# Side-chain recognition between a nanobody and a Leptospira protein

Target, a Leptospira protein annotated as polyketide cyclase/dehydrase and lipid transport: MWEYKYRMEVQGVSAKELWEARADISNWPKWDSGLLWTKIEGSAAVDKEFELKPKGGPKVKVKIIEAQSPRSFGDETYLLGARMKFLHFFEDTKNGTEVRVELSIHGPLSFLWKKIIGEEQVKNMREEIITFADFVREAKK

Starting nanobody: EVQLVESGGGLVQAGGSLRLSCVASGITIENRLMAWYRQPPGNERDWVATIYRDQTAYADSVKGRFTVSRDNAKNTLYLQMNSLEPEDTATYYCWDYFEDIWGQGTLVTVSS

Here is the predicted structure of the unmutated complex.
Amino acid sequence: MWEYKYRMEVQGVSAKELWEARADISNWPKWDSGLLWTKIEGSAAVDKEFELKPKGGPKVKVKIIEAQSPRSFGDETYLLGARMKFLHFFEDTKNGTEVRVELSIHGPLSFLWKKIIGEEQVKNMREEIITFADFVREAKK
Amino acid sequence: EVQLVESGGGLVQAGGSLRLSCVASGITIENRLMAWYRQPPGNERDWVATIYRDQTAYADSVKGRFTVSRDNAKNTLYLQMNSLEPEDTATYYCWDYFEDIWGQGTLVTVSS
């Protein structure tokens, strides 16, 4: 099992605005440059499954495991010999909005997926949160 | 166009050895995430072995008997299969993660 936690504060967007954008799964490719497409039938809800196709790699199945507006959104990706959980928490603060993420990989091949996905996510996490918040901020205009 | 072509399958006696090859074109296999899968007759395709950079991993059923490797100069992925058993009978497939492409498969039959 491998896990990674990160938090930072962003400005100019609320917890509710960030949560709604995160839960808007069909629009993920508009701000996540690693995705070609997402495909979901109906609204995002706990236990709902959807598919996504990354720019590199096969399409994968993802399950929504947490959806509590405006505080938390989480999903679980099905990988060869592993499952990856990605949890997002949003909280309005005096000076902005706190974004907290928890990423974990479980299963017999988690050591492999740590190297393929996990280390890249760790390296890029700060900039990915900034890019996401920027997208939400610009979409309000 | 990216292609993977497996070869080296055939009929072999239990306890024997066989080496499968997967020749790649359209990509350079060095450092890529690639795998071998197999499909026993009448069953689903099962994972066998994976290679990524210098890391390898194996299904429990083949650990210690099978070895995945690659020759970057020949752009070829290998599966060395030793101590073969009848349950190893299957069509074996080479797979590239990034392109999500499979070869056509090579049949291995292990007789008792």

The site on the target combined a largely hydrophobic helical patch (Phe111, Leu112, Trp113, Lys115, Ile116, Ile117) with a loop running from Gly56 to Lys59, the loop residues Leu80 and Leu109, and Lys53 on a strand. Residues are numbered sequentially along each chain, not by an antibody scheme.

All structures were modeled, and every statement about binding is a prediction drawn from those models, not a measurement. Each mutant was compared with the template, the best design up to that point, and all mutations were in the nanobody.

## 1. Phe98His

Computed binding fell sharply with Phe98His. In CDR3, Phe98 had rested on target Gly56 and formed a backbone-to-backbone hydrogen bond with Gly57. The mutant could not be placed reliably. Histidine retains the same backbone groups, so the loss probably arose from its smaller, more polar ring.

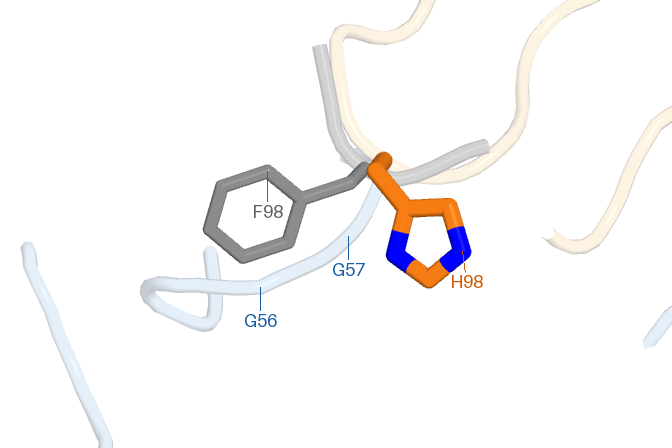
Phe98His beside target Gly56 and Gly57, with the old side chain in gray, the new one in orange and target residues in blue. Here and below, any dashes link polar atoms that lie close in one sampled model; the text goes by what most predictions agree on, which may be fewer bonds.

## 2. Tyr97Gly

Tyr97Gly was predicted to destabilize the complex severely. Tyr97 of CDR3 had touched target Gly57, Pro58 and Trp113, spanning loop and helix. Glycine offers nothing to bridge them, a plausible reason why no dependable binding mode emerged.

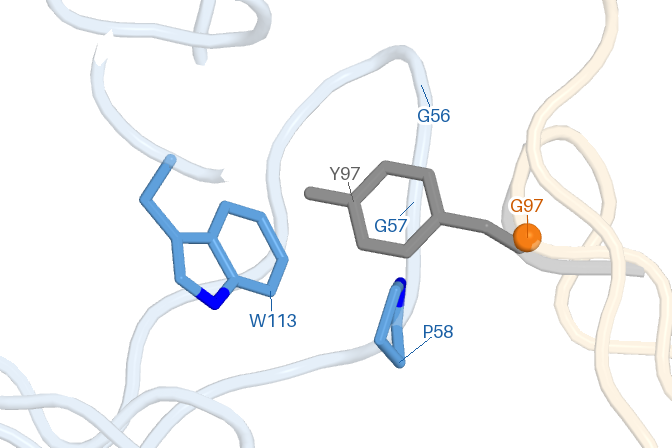
Tyr97Gly overlaid on the template's pose, with target Gly56, Gly57, Pro58 and Trp113.

## 3. Tyr52Lys

The calculation strongly disfavored Tyr52Lys. Tyr52 of CDR2 had lain against Leu112, Lys115 and Ile116 on the target helix, and the mutant's position was uncertain. Lysine gave up a broad ring and may also have been repelled by Lys115.

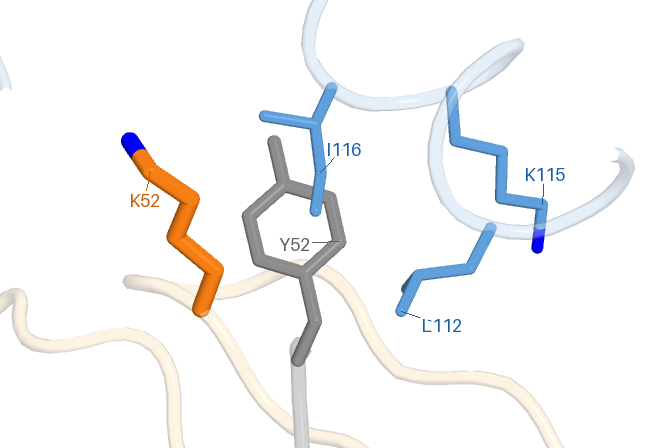
Tyr52Lys near target Leu112, Lys115 and Ile116.

## 4. Tyr97Ser

Tyr97Ser gave a large predicted loss and no trustworthy model of the complex. Serine kept a hydroxyl group, but on a side chain probably too short to replace tyrosine against target Gly57, Pro58 and Trp113.

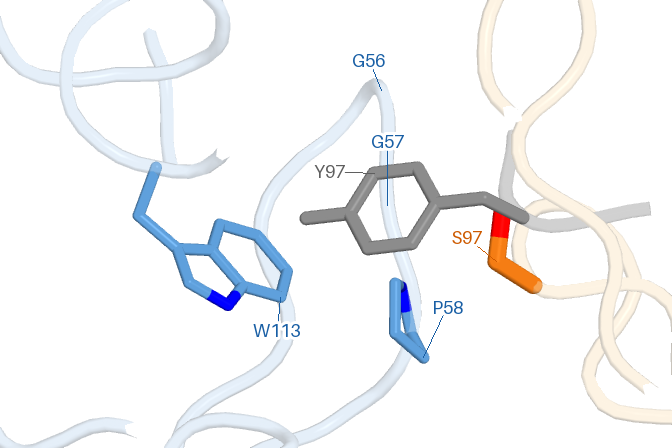
Tyr97Ser with target Gly56, Gly57, Pro58 and Trp113.

## 5. Tyr52Val

Tyr52Val was expected to hurt, though less severely than lysine at this position. The docking again remained unresolved. Valine is hydrophobic, but presumably lacked the reach to cover target Leu112, Lys115 and Ile116 together.

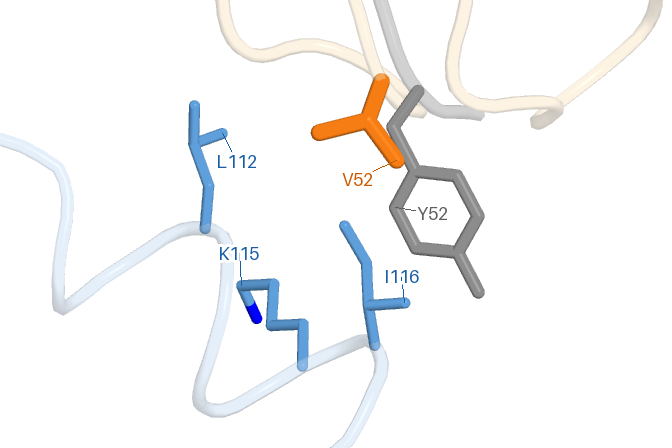
Tyr52Val facing target Leu112, Lys115 and Ile116.

## 6. Phe98Gly

With Phe98Gly, computed binding dropped steeply, and the nanobody had no well-defined placement. Glycine removed the ring that had covered target Gly56. Together with the histidine result, this suggested that the backbone hydrogen bond to Gly57 depended on support from phenylalanine's packing.

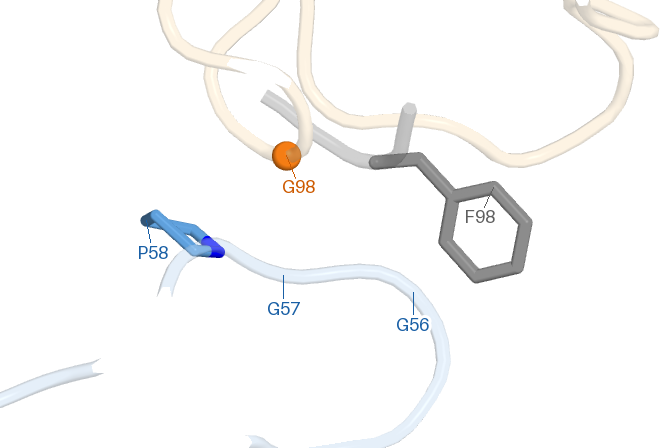
Phe98Gly next to target Gly56, Gly57 and Pro58.

## 7. Asp100Thr

Asp100Thr was heavily disfavored by the calculation. Asp100 of CDR3 had touched only target Pro58, which hardly explained the loss of a reliable model. Its negative charge may have complemented the nearby target Lys53 and Lys59, although no salt bridge was identified.

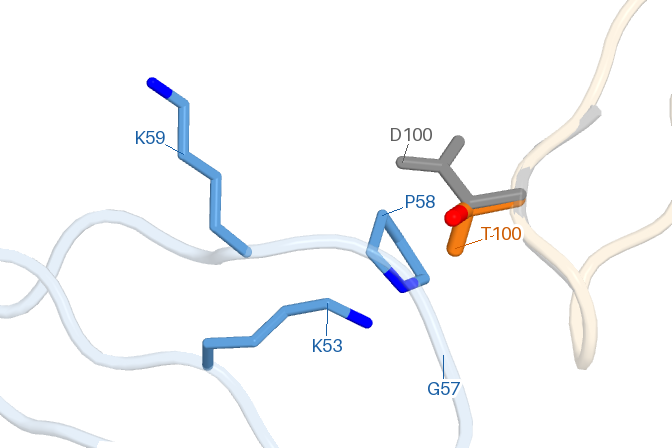
Asp100Thr overlaid on the template's pose, with target Lys53, Gly57, Pro58 and Lys59.

## 8. Leu33Ile

A large predicted loss followed Leu33Ile. Leu33 of CDR1 had met target Ile116, whereas the mutant's contacts could not be assigned with confidence. The two isomers are similarly hydrophobic, so shape was the likely cause: isoleucine branches closer to the backbone.

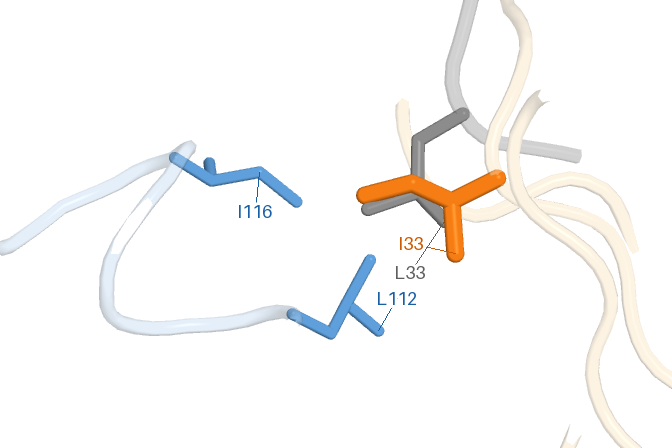
Leu33Ile near target Leu112 and Ile116.

## 9. Tyr52Ser

Tyr52Ser was expected to hurt greatly, and its arrangement on the target was unsettled. A small polar side chain was apparently no substitute for a ring lying across target Leu112, Lys115 and Ile116.

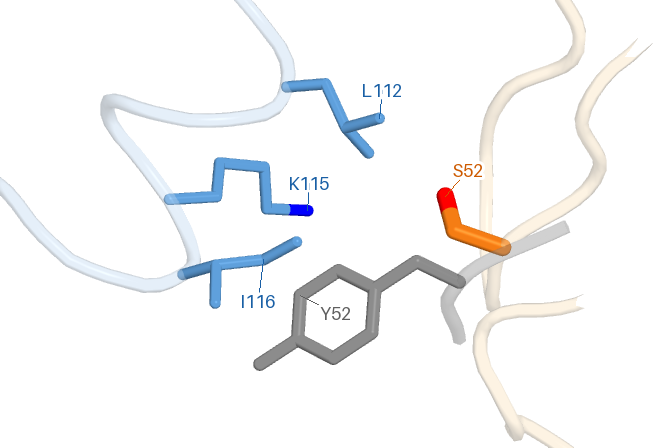
Tyr52Ser opposite target Leu112, Lys115 and Ile116.

## 10. Gln55Met

Computed binding went up with Gln55Met. Gln55 of CDR2 had touched only target Lys115, while methionine kept that contact and added Phe111 and Leu112. Its flexible, nonpolar chain probably suited this hydrophobic part of the helix better than an amide did. The mutant became the template.

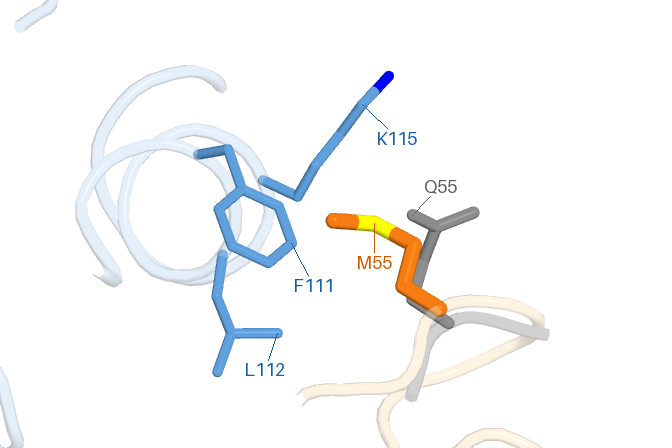
Gln55Met with target Phe111, Leu112 and Lys115.

## 11. Tyr52Phe

Tyr52Phe left computed binding essentially unchanged. Phenylalanine met the same target residues as tyrosine, namely Leu112, Lys115 and Ile116, implying that the ring mattered here and the hydroxyl was dispensable. The template kept Tyr52.

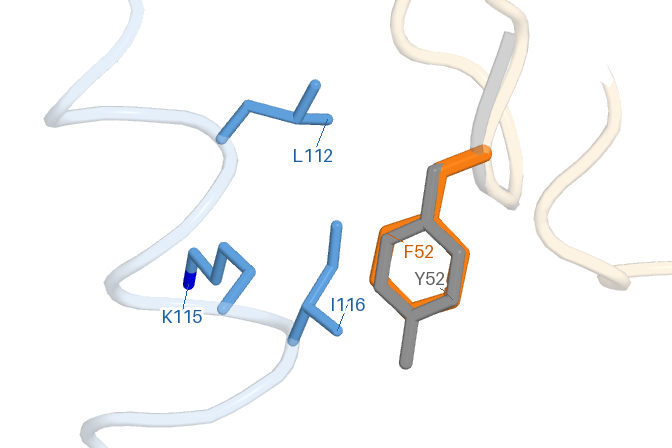
Tyr52Phe against target Leu112, Lys115 and Ile116.

## 12. Leu33His

Leu33His was predicted to stabilize the complex substantially. In the Met55 template, Leu33 touched target Trp113 as well as Ile116, and histidine had the same partners, so the contacts alone did not explain the gain. A flat imidazole may have fitted beside the tryptophan better than either branched aliphatic chain. His33 joined Met55 in the template.

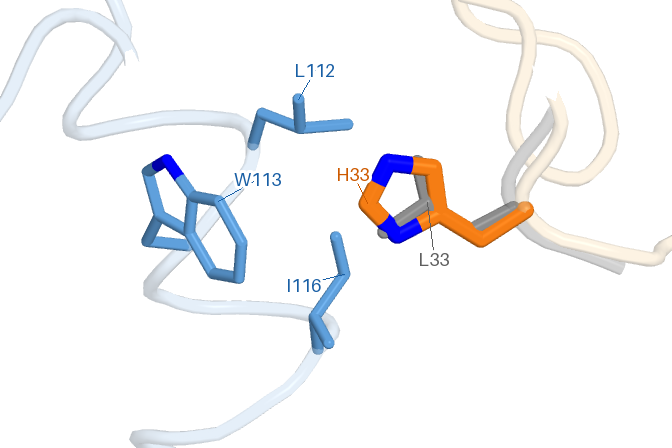
Leu33His beside target Leu112, Trp113 and Ile116.

## 13. Tyr52Gly

Tyr52Gly was predicted to destabilize the complex greatly. With no side chain left to meet target Leu112, Lys115 and Ile116, the modeling found no convincing placement. His33 and Met55 apparently could not make up for the missing ring.

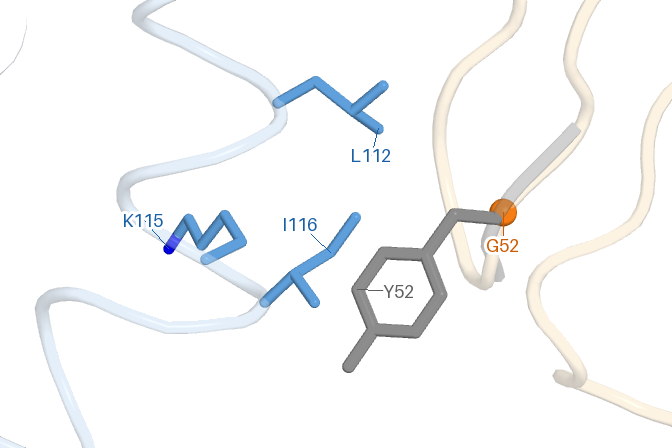
Tyr52Gly overlaid on the template's pose, with target Leu112, Lys115 and Ile116.

## 14. Asp100His

Computed binding went far down with Asp100His, and the complex was poorly defined. Aspartate's contact with target Pro58 again offered little explanation. Threonine and histidine differ in shape but both lack a negative charge, consistent with an electrostatic role near the target's lysines.

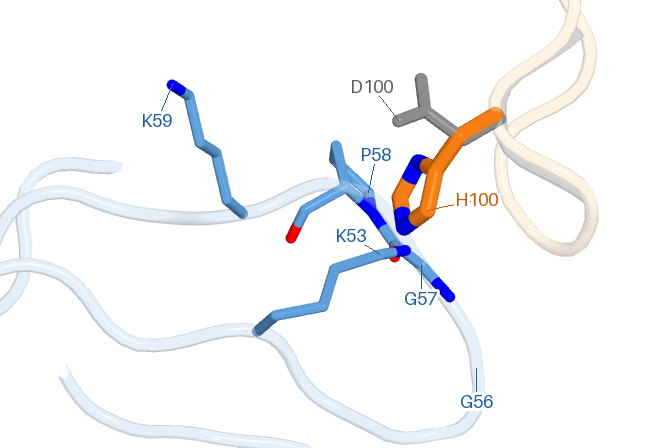
Asp100His overlaid on the template's pose, with target Lys53, Gly56, Gly57, Pro58 and Lys59.

## 15. Tyr97Phe

The calculation strongly disfavored Tyr97Phe, which yielded no secure binding mode. The ring that had met target Gly57, Pro58 and Trp113 was retained, and only the hydroxyl was removed. Position 97 thus seemed to need both, although no hydrogen bond from that hydroxyl was identified to explain why.

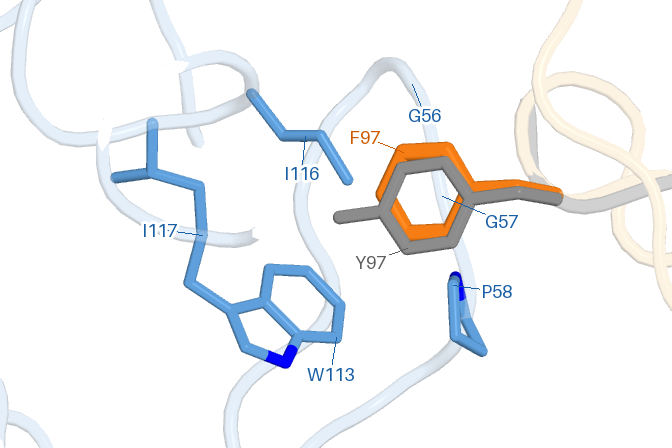
Tyr97Phe overlaid on the template's pose, with target Gly56, Gly57, Pro58, Trp113, Ile116 and Ile117.

## 16. Ala57Pro

Ala57Pro brought a large predicted loss. Nanobody Ala57, in CDR2, had only grazed target Leu109 and Phe111, and the mutant's placement was doubtful. Proline restricts the backbone and removes its amide hydrogen, so it may have distorted the segment carrying Tyr52 and Met55.

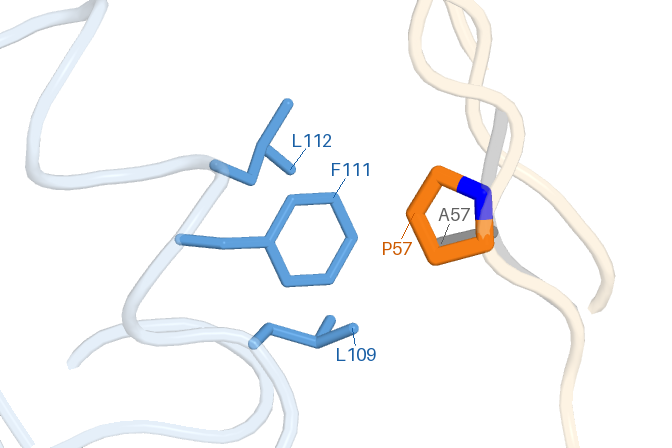
Ala57Pro overlaid on the template's pose, with target Leu109, Phe111 and Leu112.

## What the target favored

The best design carried Leu33His + Gln55Met. Its computed binding was far above that of the starting nanobody, and its interface was modeled with confidence.

Final nanobody: EVQLVESGGGLVQAGGSLRLSCVASGITIENRHMAWYRQPPGNERDWVATIYRDMTAYADSVKGRFTVSRDNAKNTLYLQMNSLEPEDTATYYCWDYFEDIWGQGTLVTVSS

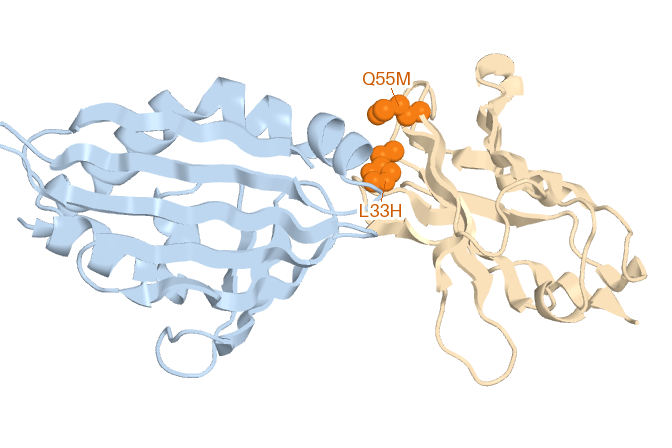
The final complex, with the target in pale blue, the nanobody in pale orange and the side chains changed from the start as orange spheres.

Against the target helix, the predictions favored flat rings and flexible nonpolar packing. These came from nanobody His33 beside target Trp113 and Ile116, tyrosine or phenylalanine at position 52 across Leu112, Lys115 and Ile116, and Met55 reaching Phe111, Leu112 and Lys115.

At the target's Gly56–Pro58 loop, they favored keeping nanobody Tyr97 with its hydroxyl, Phe98 with its backbone hydrogen bond, and the acidic Asp100. Nanobody Trp95 on target Pro58, and framework Trp47 on target Leu80 and Leu109, also formed part of the interface but were never varied.

The predictions argued against small or positively charged residues at nanobody position 52, isoleucine at 33, proline at 57, and every replacement tried at 97, 98 and 100. Chemical similarity was an unreliable guide: removing a tyrosine hydroxyl made no appreciable difference to computed binding at position 52 but lowered it sharply at 97.